User: How can a small helical protein grip a surface where nonpolar patches lie among positively charged arginines and lysines? The target is archaeal small ribosomal subunit protein uS15.

Target sequence: MARMHTRKRGRSGSKKVYGVQPSWIQYSKDEVINTIVNLKKSGVPPSVIGIKLRDQYGIPTVKAVLGMKLGKVLSEKGLKDDVPEDLGNLIKRYNNVAKHVELNPKDQANKRGRDLIMAKMLRLVKYYKRTGVLDEKWNLSKVLR

The starting minibinder, 64 residues long: SREELIQELKDLIDEFEILPEIFGVMMEMNGGDEKAYAILRREKAETQADFLEDIAEVLEALAQ

In silico complex, binder last:
């Protein structure tokens, strides 16, 4: 009993699909921009905005529709976050662990975890300052509790 | 294993070397609070000592 490979007979029609438009073509550039702005104003993080555009609106990438990245669109509309999303997530983790350490000063494992998170933040801040994403005068201590 | 010990040593040294900057930021967060400064200086010294002990233990294990 030989197991046969599936034959790809469907490829015979791949040569011609004139006039077929991807589903994201149903939206004008202005409609896509307004959707991005509304999602950002409602508190949706930029990474989730991209996912929602793909999954719920059929838009594969913002660059494909608008010719610019999502971050640039948000910046032009004055909606860019003060910090990149990954740094913001580390700041939240640090604040949570630091609060626990304050309440439980004998918890040495969480003290090391706190210091490890701080180390990651410091390395990331240096990277963003070097690449111009953060201003060189940006100060981590001013955004921590 | 020997590879695991070497990786652990590298991680400990990396963490140890950044400690002054870490505690520098924590002190900046508490600017003007002399009690907080005293606590943070003590914690820094204790943390540095703990890392040195851990490094020494890994070095002893590698020497066997």
């Amino acid at each position: 009993m030989a197991r046969m490979h599936t034959r790809k007979r469907g490829r015979s029609g791949s040569k011609k699909v004139y006039g077929v438009q991807p589903s994201w073509i149903q939206y004008s550039k202005d409609e896509v921009i307004n959707t991005i702005v509304n999602l950002k104003k409602s508190g949706v993080p930029p990474s989730v905005i991209g996912i929602k555009l793909r999954d719920q609106y059929g838009i594969p990438t913002v660059k494909a529709v608008l010719g610019m990245k999502l971050g640039k669109v948000l910046s032009e509309k004055g909606l860019k976050d003060d910090v990149p999303e990954d740094l913001g997530n580390l700041i939240k983790r640090y604040n949570n662990v630091a609060k626990h350490v304050e309440l439980n000063p004998k918890d040495q494992a969480n003290k090391r975890g706190r210091d490890l998170i701080m180390a990651k933040m410091l390395r990331l801040v240096k990277y963003y300052k070097r690449t111009g994403v953060l201003d060189e005068k940006w100060n981590l201590s001013k955004v921590l509790r | 294993s020997r590879e695991e010990l070497i990786q652990e040593l590298k991680d400990l040294i990396d963490e140890f070397e950044i400690l002054p900057e870490i505690f520098g930021v924590m002190m900046e967060m508490n600017g003007g609070d002399e009690k907080a400064y005293a606590i943070l200086r003590r914690e820094k010294a204790e943390t540095q000592a703990d890392f040195l002990e851990d490094i020494a233990e890994v070095l002893e294990a590698l020497a066997q």

Expert: It has to cover those patches while accommodating the charges around them. Here the binder's first helix lies across target Met118, Ala119 and Leu122, and its second faces target Arg112 and Arg114. All structures and binding outcomes here are computed, not measured. Each step is compared with the working design, the best so far.

User: The first substitution is glutamate 43 to tryptophan, in the binder's second helix, where the glutamate forms a salt bridge with target Arg114. Is it an improvement?

Expert: No, a large predicted regression, with no reliable placement on the target. Tryptophan cannot pair with arginine's charge as a carboxylate does, which probably costs an anchor.

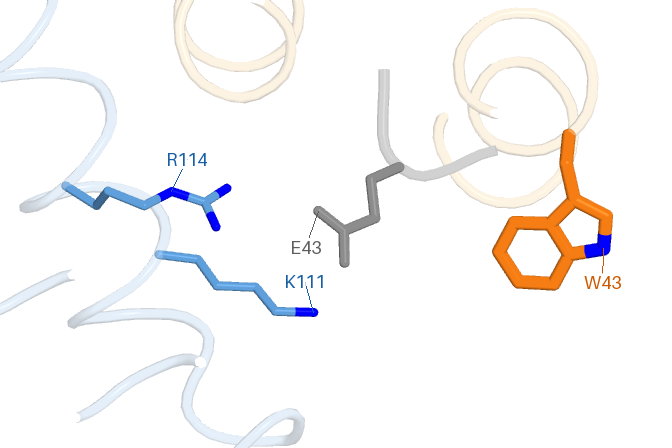
Glutamate 43 to tryptophan, overlaid on the earlier pose, with the old side chain gray, the new one orange, and target Lys111 and Arg114 blue. Throughout, dashed lines are the polar contacts of just the one model drawn; some don't hold up in repeat predictions, and the text doesn't count them.

User: In the first helix, Met26 rests against target Arg114, and Met29 against target Ser141 and Leu144. Do methionine 26 to valine and methionine 29 to phenylalanine together make a stronger binder?

Expert: No, it is predicted to be much weaker, and its position is uncertain. Flexible methionines may fit where a short branch or rigid ring cannot, but neither substitution can be blamed separately.

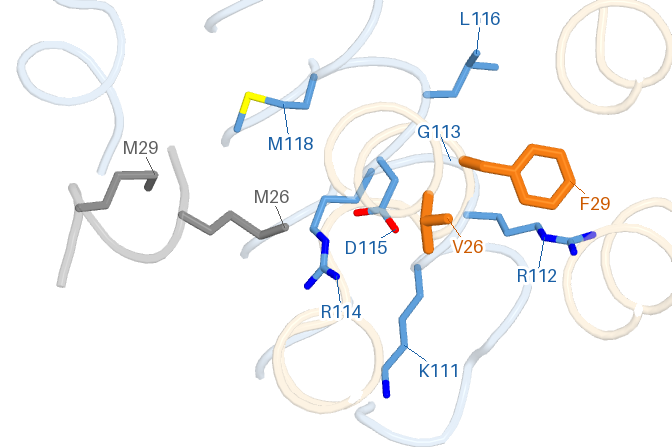
Methionine 26 to valine and methionine 29 to phenylalanine, overlaid on the earlier pose near target Arg114, Asp115 and Met118.

User: First-helix Glu21 touches target Leu122 and pairs with target Lys126. Does glutamate 21 to alanine enhance binding?

Expert: No, it sharply reduces predicted binding, leaving no dependable complex. Alanine likely lacks both the reach for the leucine and the charge for the lysine.

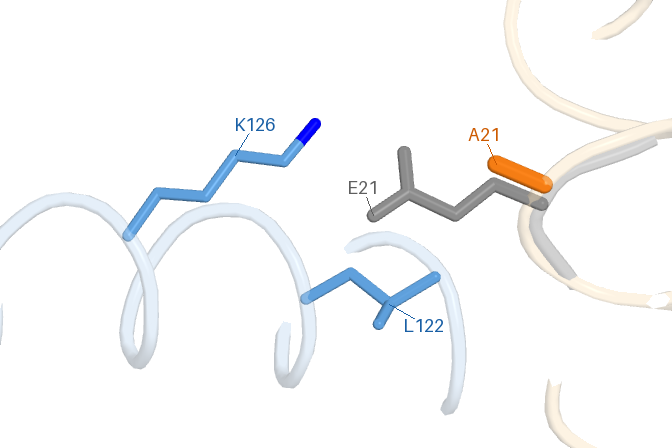
Glutamate 21 to alanine, overlaid on the earlier pose beside target Leu122 and Lys126.

User: Back at the salt bridge to target Arg114, is glutamate 43 to asparagine an improvement?

Expert: No, modelled binding falls steeply, and the docking is unresolved. Asparagine is polar but shorter and neutral, so polarity alone seems insufficient here.

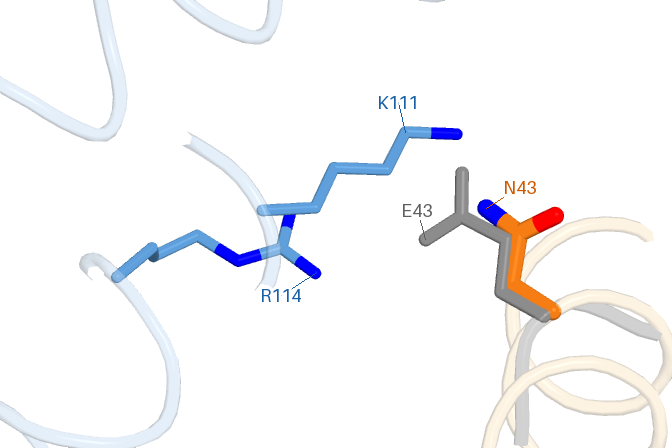
Glutamate 43 to asparagine, overlaid on the earlier pose beside target Lys111 and Arg114.

User: Ile18, in the first helix, nestles against target Ala119, Leu122 and Arg123. Does isoleucine 18 to lysine give a stronger binder?

Expert: No, a far weaker one is expected, with no clear binding arrangement. Lysine probably brings charge onto a nonpolar patch, next to an arginine that repels it.

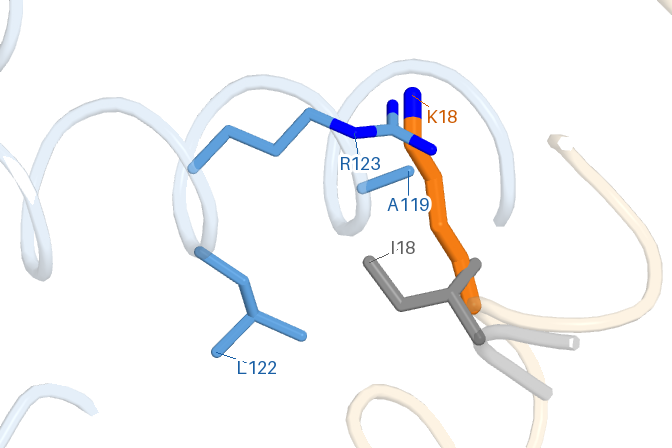
Isoleucine 18 to lysine, overlaid on the earlier pose by target Ala119, Leu122 and Arg123.

User: On the same helix, Asp14 grazes target Arg123, and Glu28 hydrogen-bonds to target Ser141. Does aspartate 14 to phenylalanine with glutamate 28 to leucine enhance binding?

Expert: No, the pair greatly reduces computed binding, and no trustworthy complex emerges. Losing the hydrogen bond, or negative charge facing a basic target, could be responsible, but the substitutions cannot be separated.

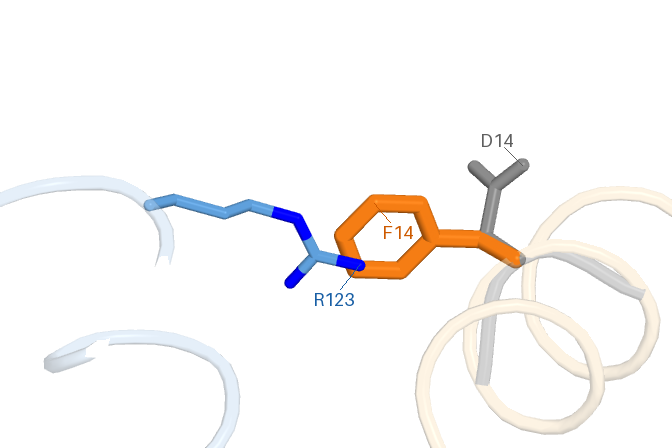
Aspartate 14 to phenylalanine, overlaid on the earlier pose near target Arg123.

User: First-helix Val25 sits against target Met118 and Ser141. Is valine 25 to glutamine an improvement?

Expert: No, a major regression in the prediction, which cannot place the binder reliably. A longer, polar side chain may suit this close, partly nonpolar contact poorly.

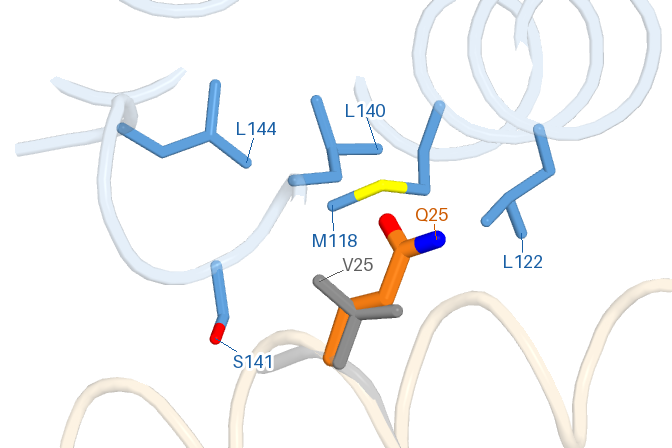
Valine 25 to glutamine, overlaid on the earlier pose among target Met118, Leu122 and Ser141.

User: Binder Asp14 only brushes target Arg123. Does aspartate 14 to glutamate make a stronger binder?

Expert: No, it is predicted to bind about as well, so the working design stays. The glutamate finds no consistent partner, and binder Ile18 loses its contact with target Arg123. Keeping the charge at a peripheral position may explain the tolerance.

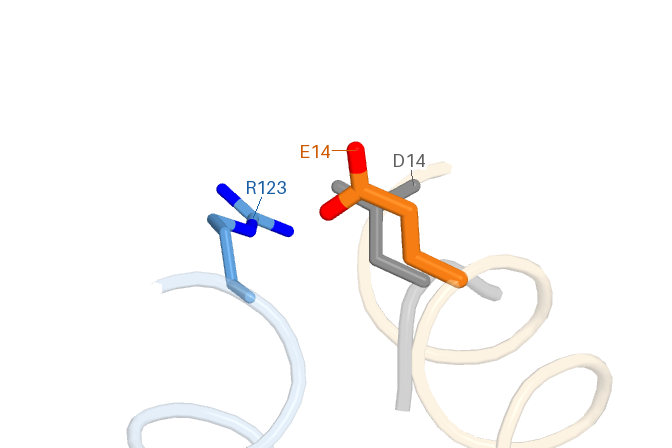
Aspartate 14 to glutamate, with target Arg123.

User: Asp54, in the second helix, forms a salt bridge with target Arg112. Does aspartate 54 to leucine enhance binding?

Expert: No, expected binding drops heavily, and the binder has no settled position. Leucine is similar in shape but uncharged, suggesting that the charge pairing matters.

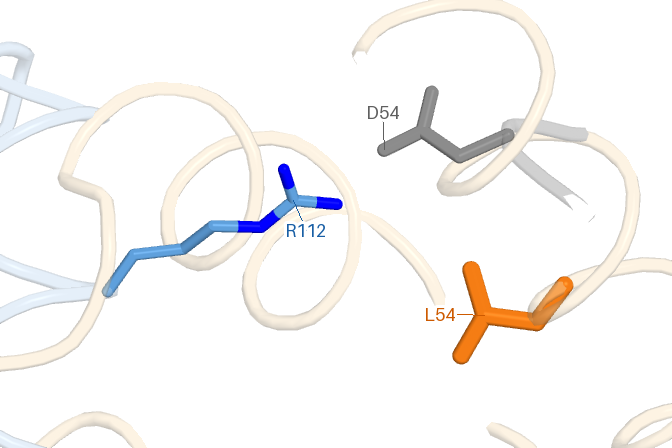
Aspartate 54 to leucine, overlaid on the earlier pose beside target Arg112.

User: Returning to the valine against target Met118 and Ser141, is valine 25 to aspartate an improvement?

Expert: No, a severe predicted regression, without a credible docking. Burying a carboxylate against methionine is probably costly, and aspartate is also a poor helix former.

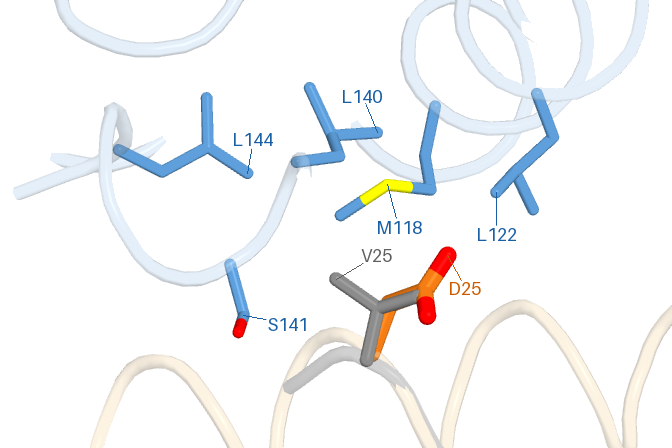
Valine 25 to aspartate, overlaid on the earlier pose among target Met118, Leu122 and Ser141.

User: Second-helix Phe51 leans on target Arg112. Does phenylalanine 51 to glutamate give a stronger binder?

Expert: No, it is modelled as much weaker, with an uncertain placement. An acid near arginine looks attractive, but this position may need nonpolar character, or the new charge may repel binder Asp54.

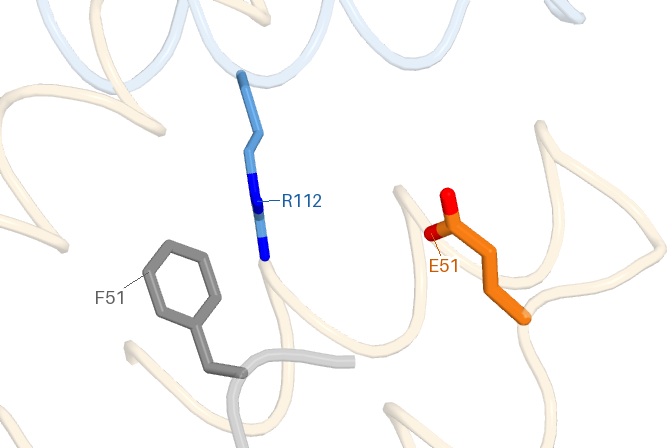
Phenylalanine 51 to glutamate, overlaid on the earlier pose beside target Arg112.

User: First-helix Glu15 makes light contact with target Arg112 and Leu116. Does glutamate 15 to arginine enhance binding?

Expert: No, predicted binding is essentially unaltered, and the substitution is not kept. The arginine skims target Leu116, while binder Met29 gains contact with target Arg145. The glutamate apparently contributes little in this design.

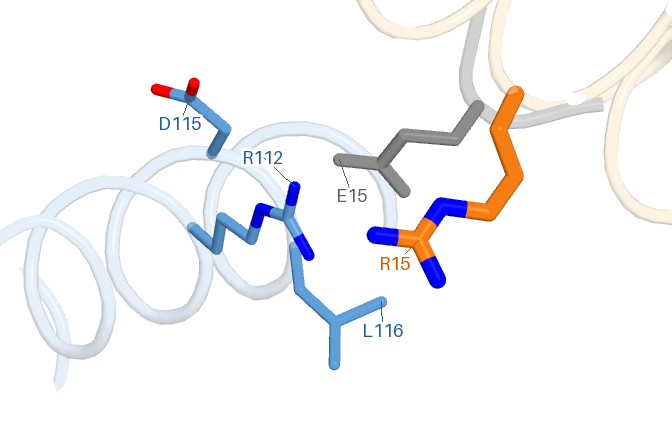
Glutamate 15 to arginine, with target Arg112, Asp115 and Leu116.

User: Where binder Ile18 meets target Ala119, Leu122 and Arg123, is isoleucine 18 to methionine an improvement?

Expert: Yes, a large predicted improvement, and this becomes the working design. Methionine keeps the same partners, and binder Val25 now also reaches target Leu122. An unbranched, flexible side chain may let the helix settle more snugly.

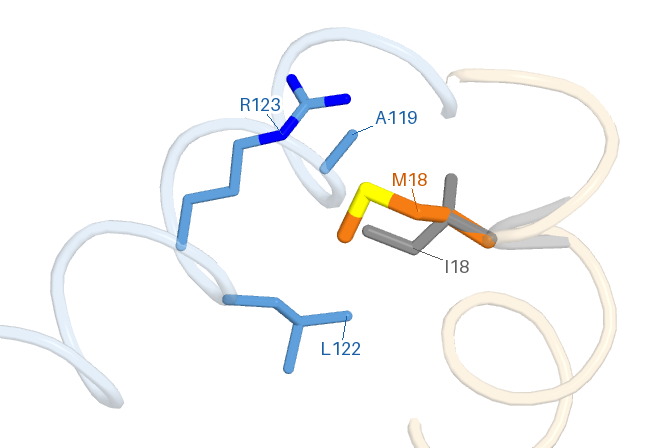
Isoleucine 18 to methionine, with target Ala119, Leu122 and Arg123.

User: In this working design, Glu43 pairs with target Lys111 as well as Arg114. Does glutamate 43 to phenylalanine make a stronger binder?

Expert: No, a far weaker one by prediction, with no reliable complex. Like tryptophan and asparagine, phenylalanine removes the negative charge, the likely common cause.

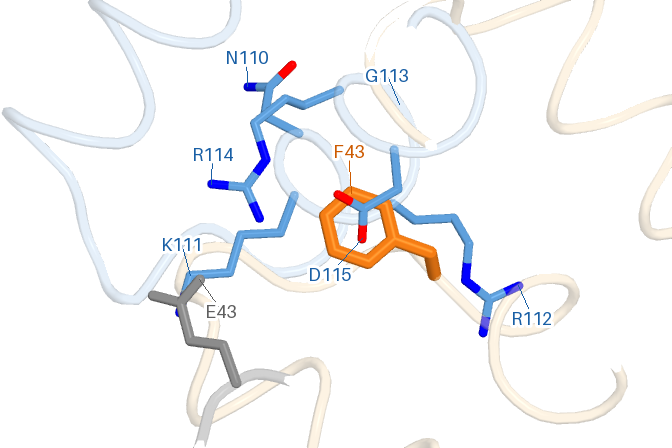
Glutamate 43 to phenylalanine, overlaid on the earlier pose near target Lys111 and Arg114.

User: Binder Met26 now lightly touches target Tyr94, Arg114, Asp115 and Met118. Does methionine 26 to tryptophan enhance binding?

Expert: No, it greatly reduces modelled binding. Tryptophan hydrogen-bonds to target Tyr94 and lies against target Arg114, but binder Glu21 and Val25 both lose their hold on target Leu122. The bulky ring may lever the helix away from more valuable contacts.

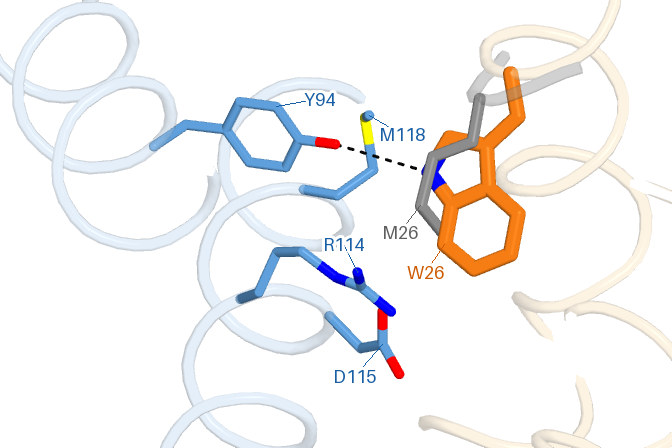
Methionine 26 to tryptophan, with target Tyr94, Arg114, Asp115 and Met118.

User: Binder Met29 lies against target Ser141 and Leu144. Is methionine 29 to aspartate an improvement?

Expert: No, a large computed regression, and the binding geometry is unclear. A short, charged side chain presumably cannot cover the leucine as methionine does.

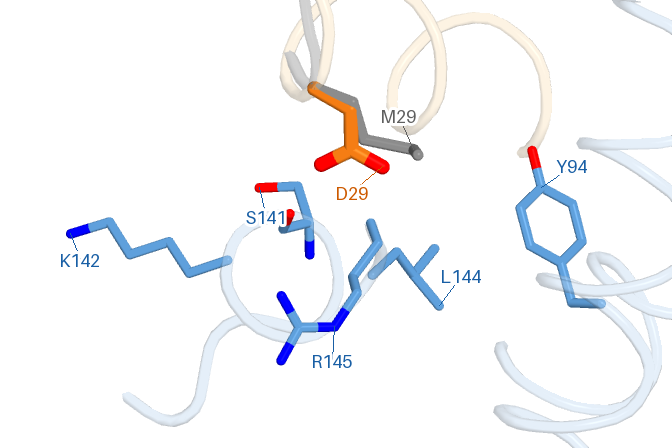
Methionine 29 to aspartate, overlaid on the earlier pose near target Ser141, Leu144 and Arg145.

User: Binder Val25 currently contacts target Met118, Leu122 and Ser141. Does valine 25 to alanine give a stronger binder?

Expert: No, it is expected to be much weaker. Alanine still touches target Met118 and makes a backbone hydrogen bond to target Ser141, while binder Glu28 gains a hydrogen bond to target Asn139. These apparently cannot repay the lost packing, notably against target Leu122.

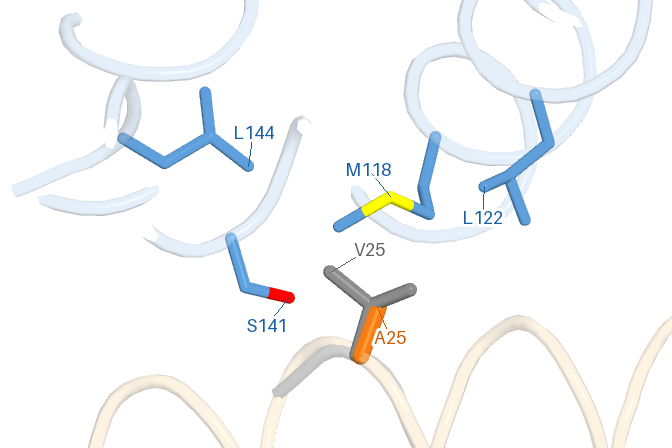
Valine 25 to alanine, with target Met118, Leu122, Ser141 and Leu144.

User: In the first helix, Ile22 sits against target Asp115, Met118 and Ala119, and Phe23 against that same aspartate. Does isoleucine 22 to valine with phenylalanine 23 to tyrosine enhance binding?

Expert: Yes, it enhances predicted binding, and both substitutions join the working design. Each keeps its partners, and tyrosine adds a hydrogen bond to target Asp115. Binder Glu15 also gains a salt bridge to target Arg123, and binder Glu43 settles against target Lys111. The new hydroxyl plausibly helps, but neither substitution is tested alone.

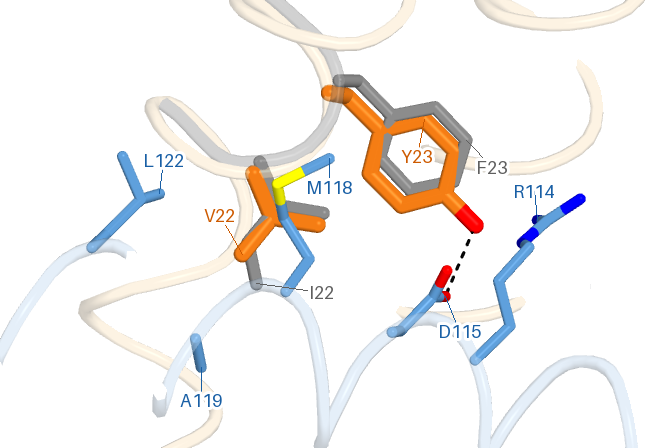
Isoleucine 22 to valine and phenylalanine 23 to tyrosine, with target Asp115, Met118 and Ala119.

User: Binder Phe51 still rests on target Arg112. Is phenylalanine 51 to valine an improvement?

Expert: Yes, a predicted improvement, and it is carried forward. Valine hardly reaches target Arg112, but binder Glu15 now lies against that arginine and forms a salt bridge with it. Target Arg123 exchanges binder Glu15 for binder Asp14 as its partner. A smaller side chain that stays nonpolar may make room for better charge pairing.

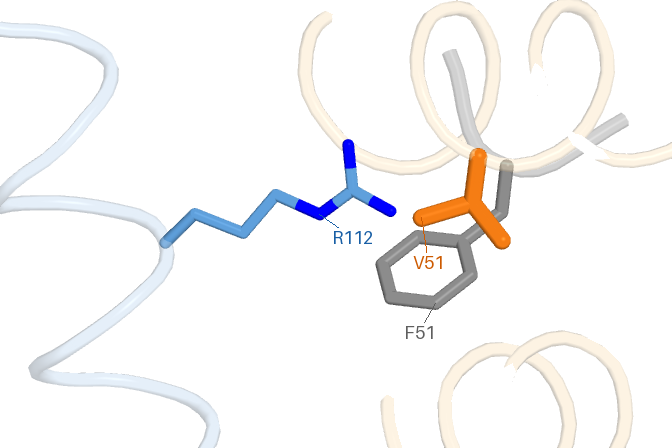
Phenylalanine 51 to valine, with target Arg112.

User: Which design ranks highest overall?

Expert: The one combining isoleucine 18 to methionine, isoleucine 22 to valine, phenylalanine 23 to tyrosine and phenylalanine 51 to valine. It is predicted to bind far better than the start, with a confidently modelled interface.

Its sequence: SREELIQELKDLIDEFEMLPEVYGVMMEMNGGDEKAYAILRREKAETQADVLEDIAEVLEALAQ

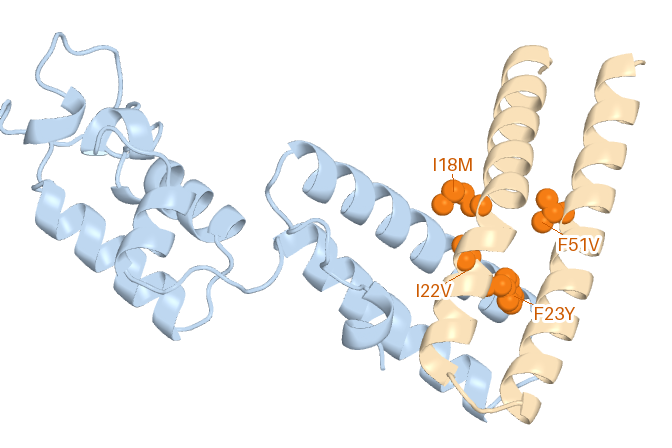
The whole final complex, with the target pale blue, the binder pale orange, and side chains that differ from the start as orange spheres.

User: What does this target want from a binder?

Expert: The predictions favor a closely fitted nonpolar strip on the first helix. Binder Met18 covers target Ala119 and Leu122, binder Val22 and Val25 meet target Met118, and binder Met26 and Met29 reach target Arg114 and Leu144, respectively. Beside them, binder Tyr23 hydrogen-bonds to target Arg114 and Asp115, though its benefit is seen only together with Val22.

Around that strip, they favor acids facing the target's positive charges: binder Glu21 with target Lys126, binder Glu43 with target Lys111 and Arg114, and binder Asp54 with target Arg112. Binder Asp14 and Glu15 add salt bridges once position 51 holds the compact, nonpolar valine, and binder Glu28 hydrogen-bonds to target Ser141.

They argue against removing the binder's acids at 21, 43 or 54, or introducing lysine at 18 or an acid at 25, 29 or 51. Size appears to matter too: position 25 prefers valine to smaller alanine or longer, polar glutamine, and 26 prefers methionine to bulky tryptophan. In these models, a new hydrogen bond is a poor trade for the packing around target Leu122.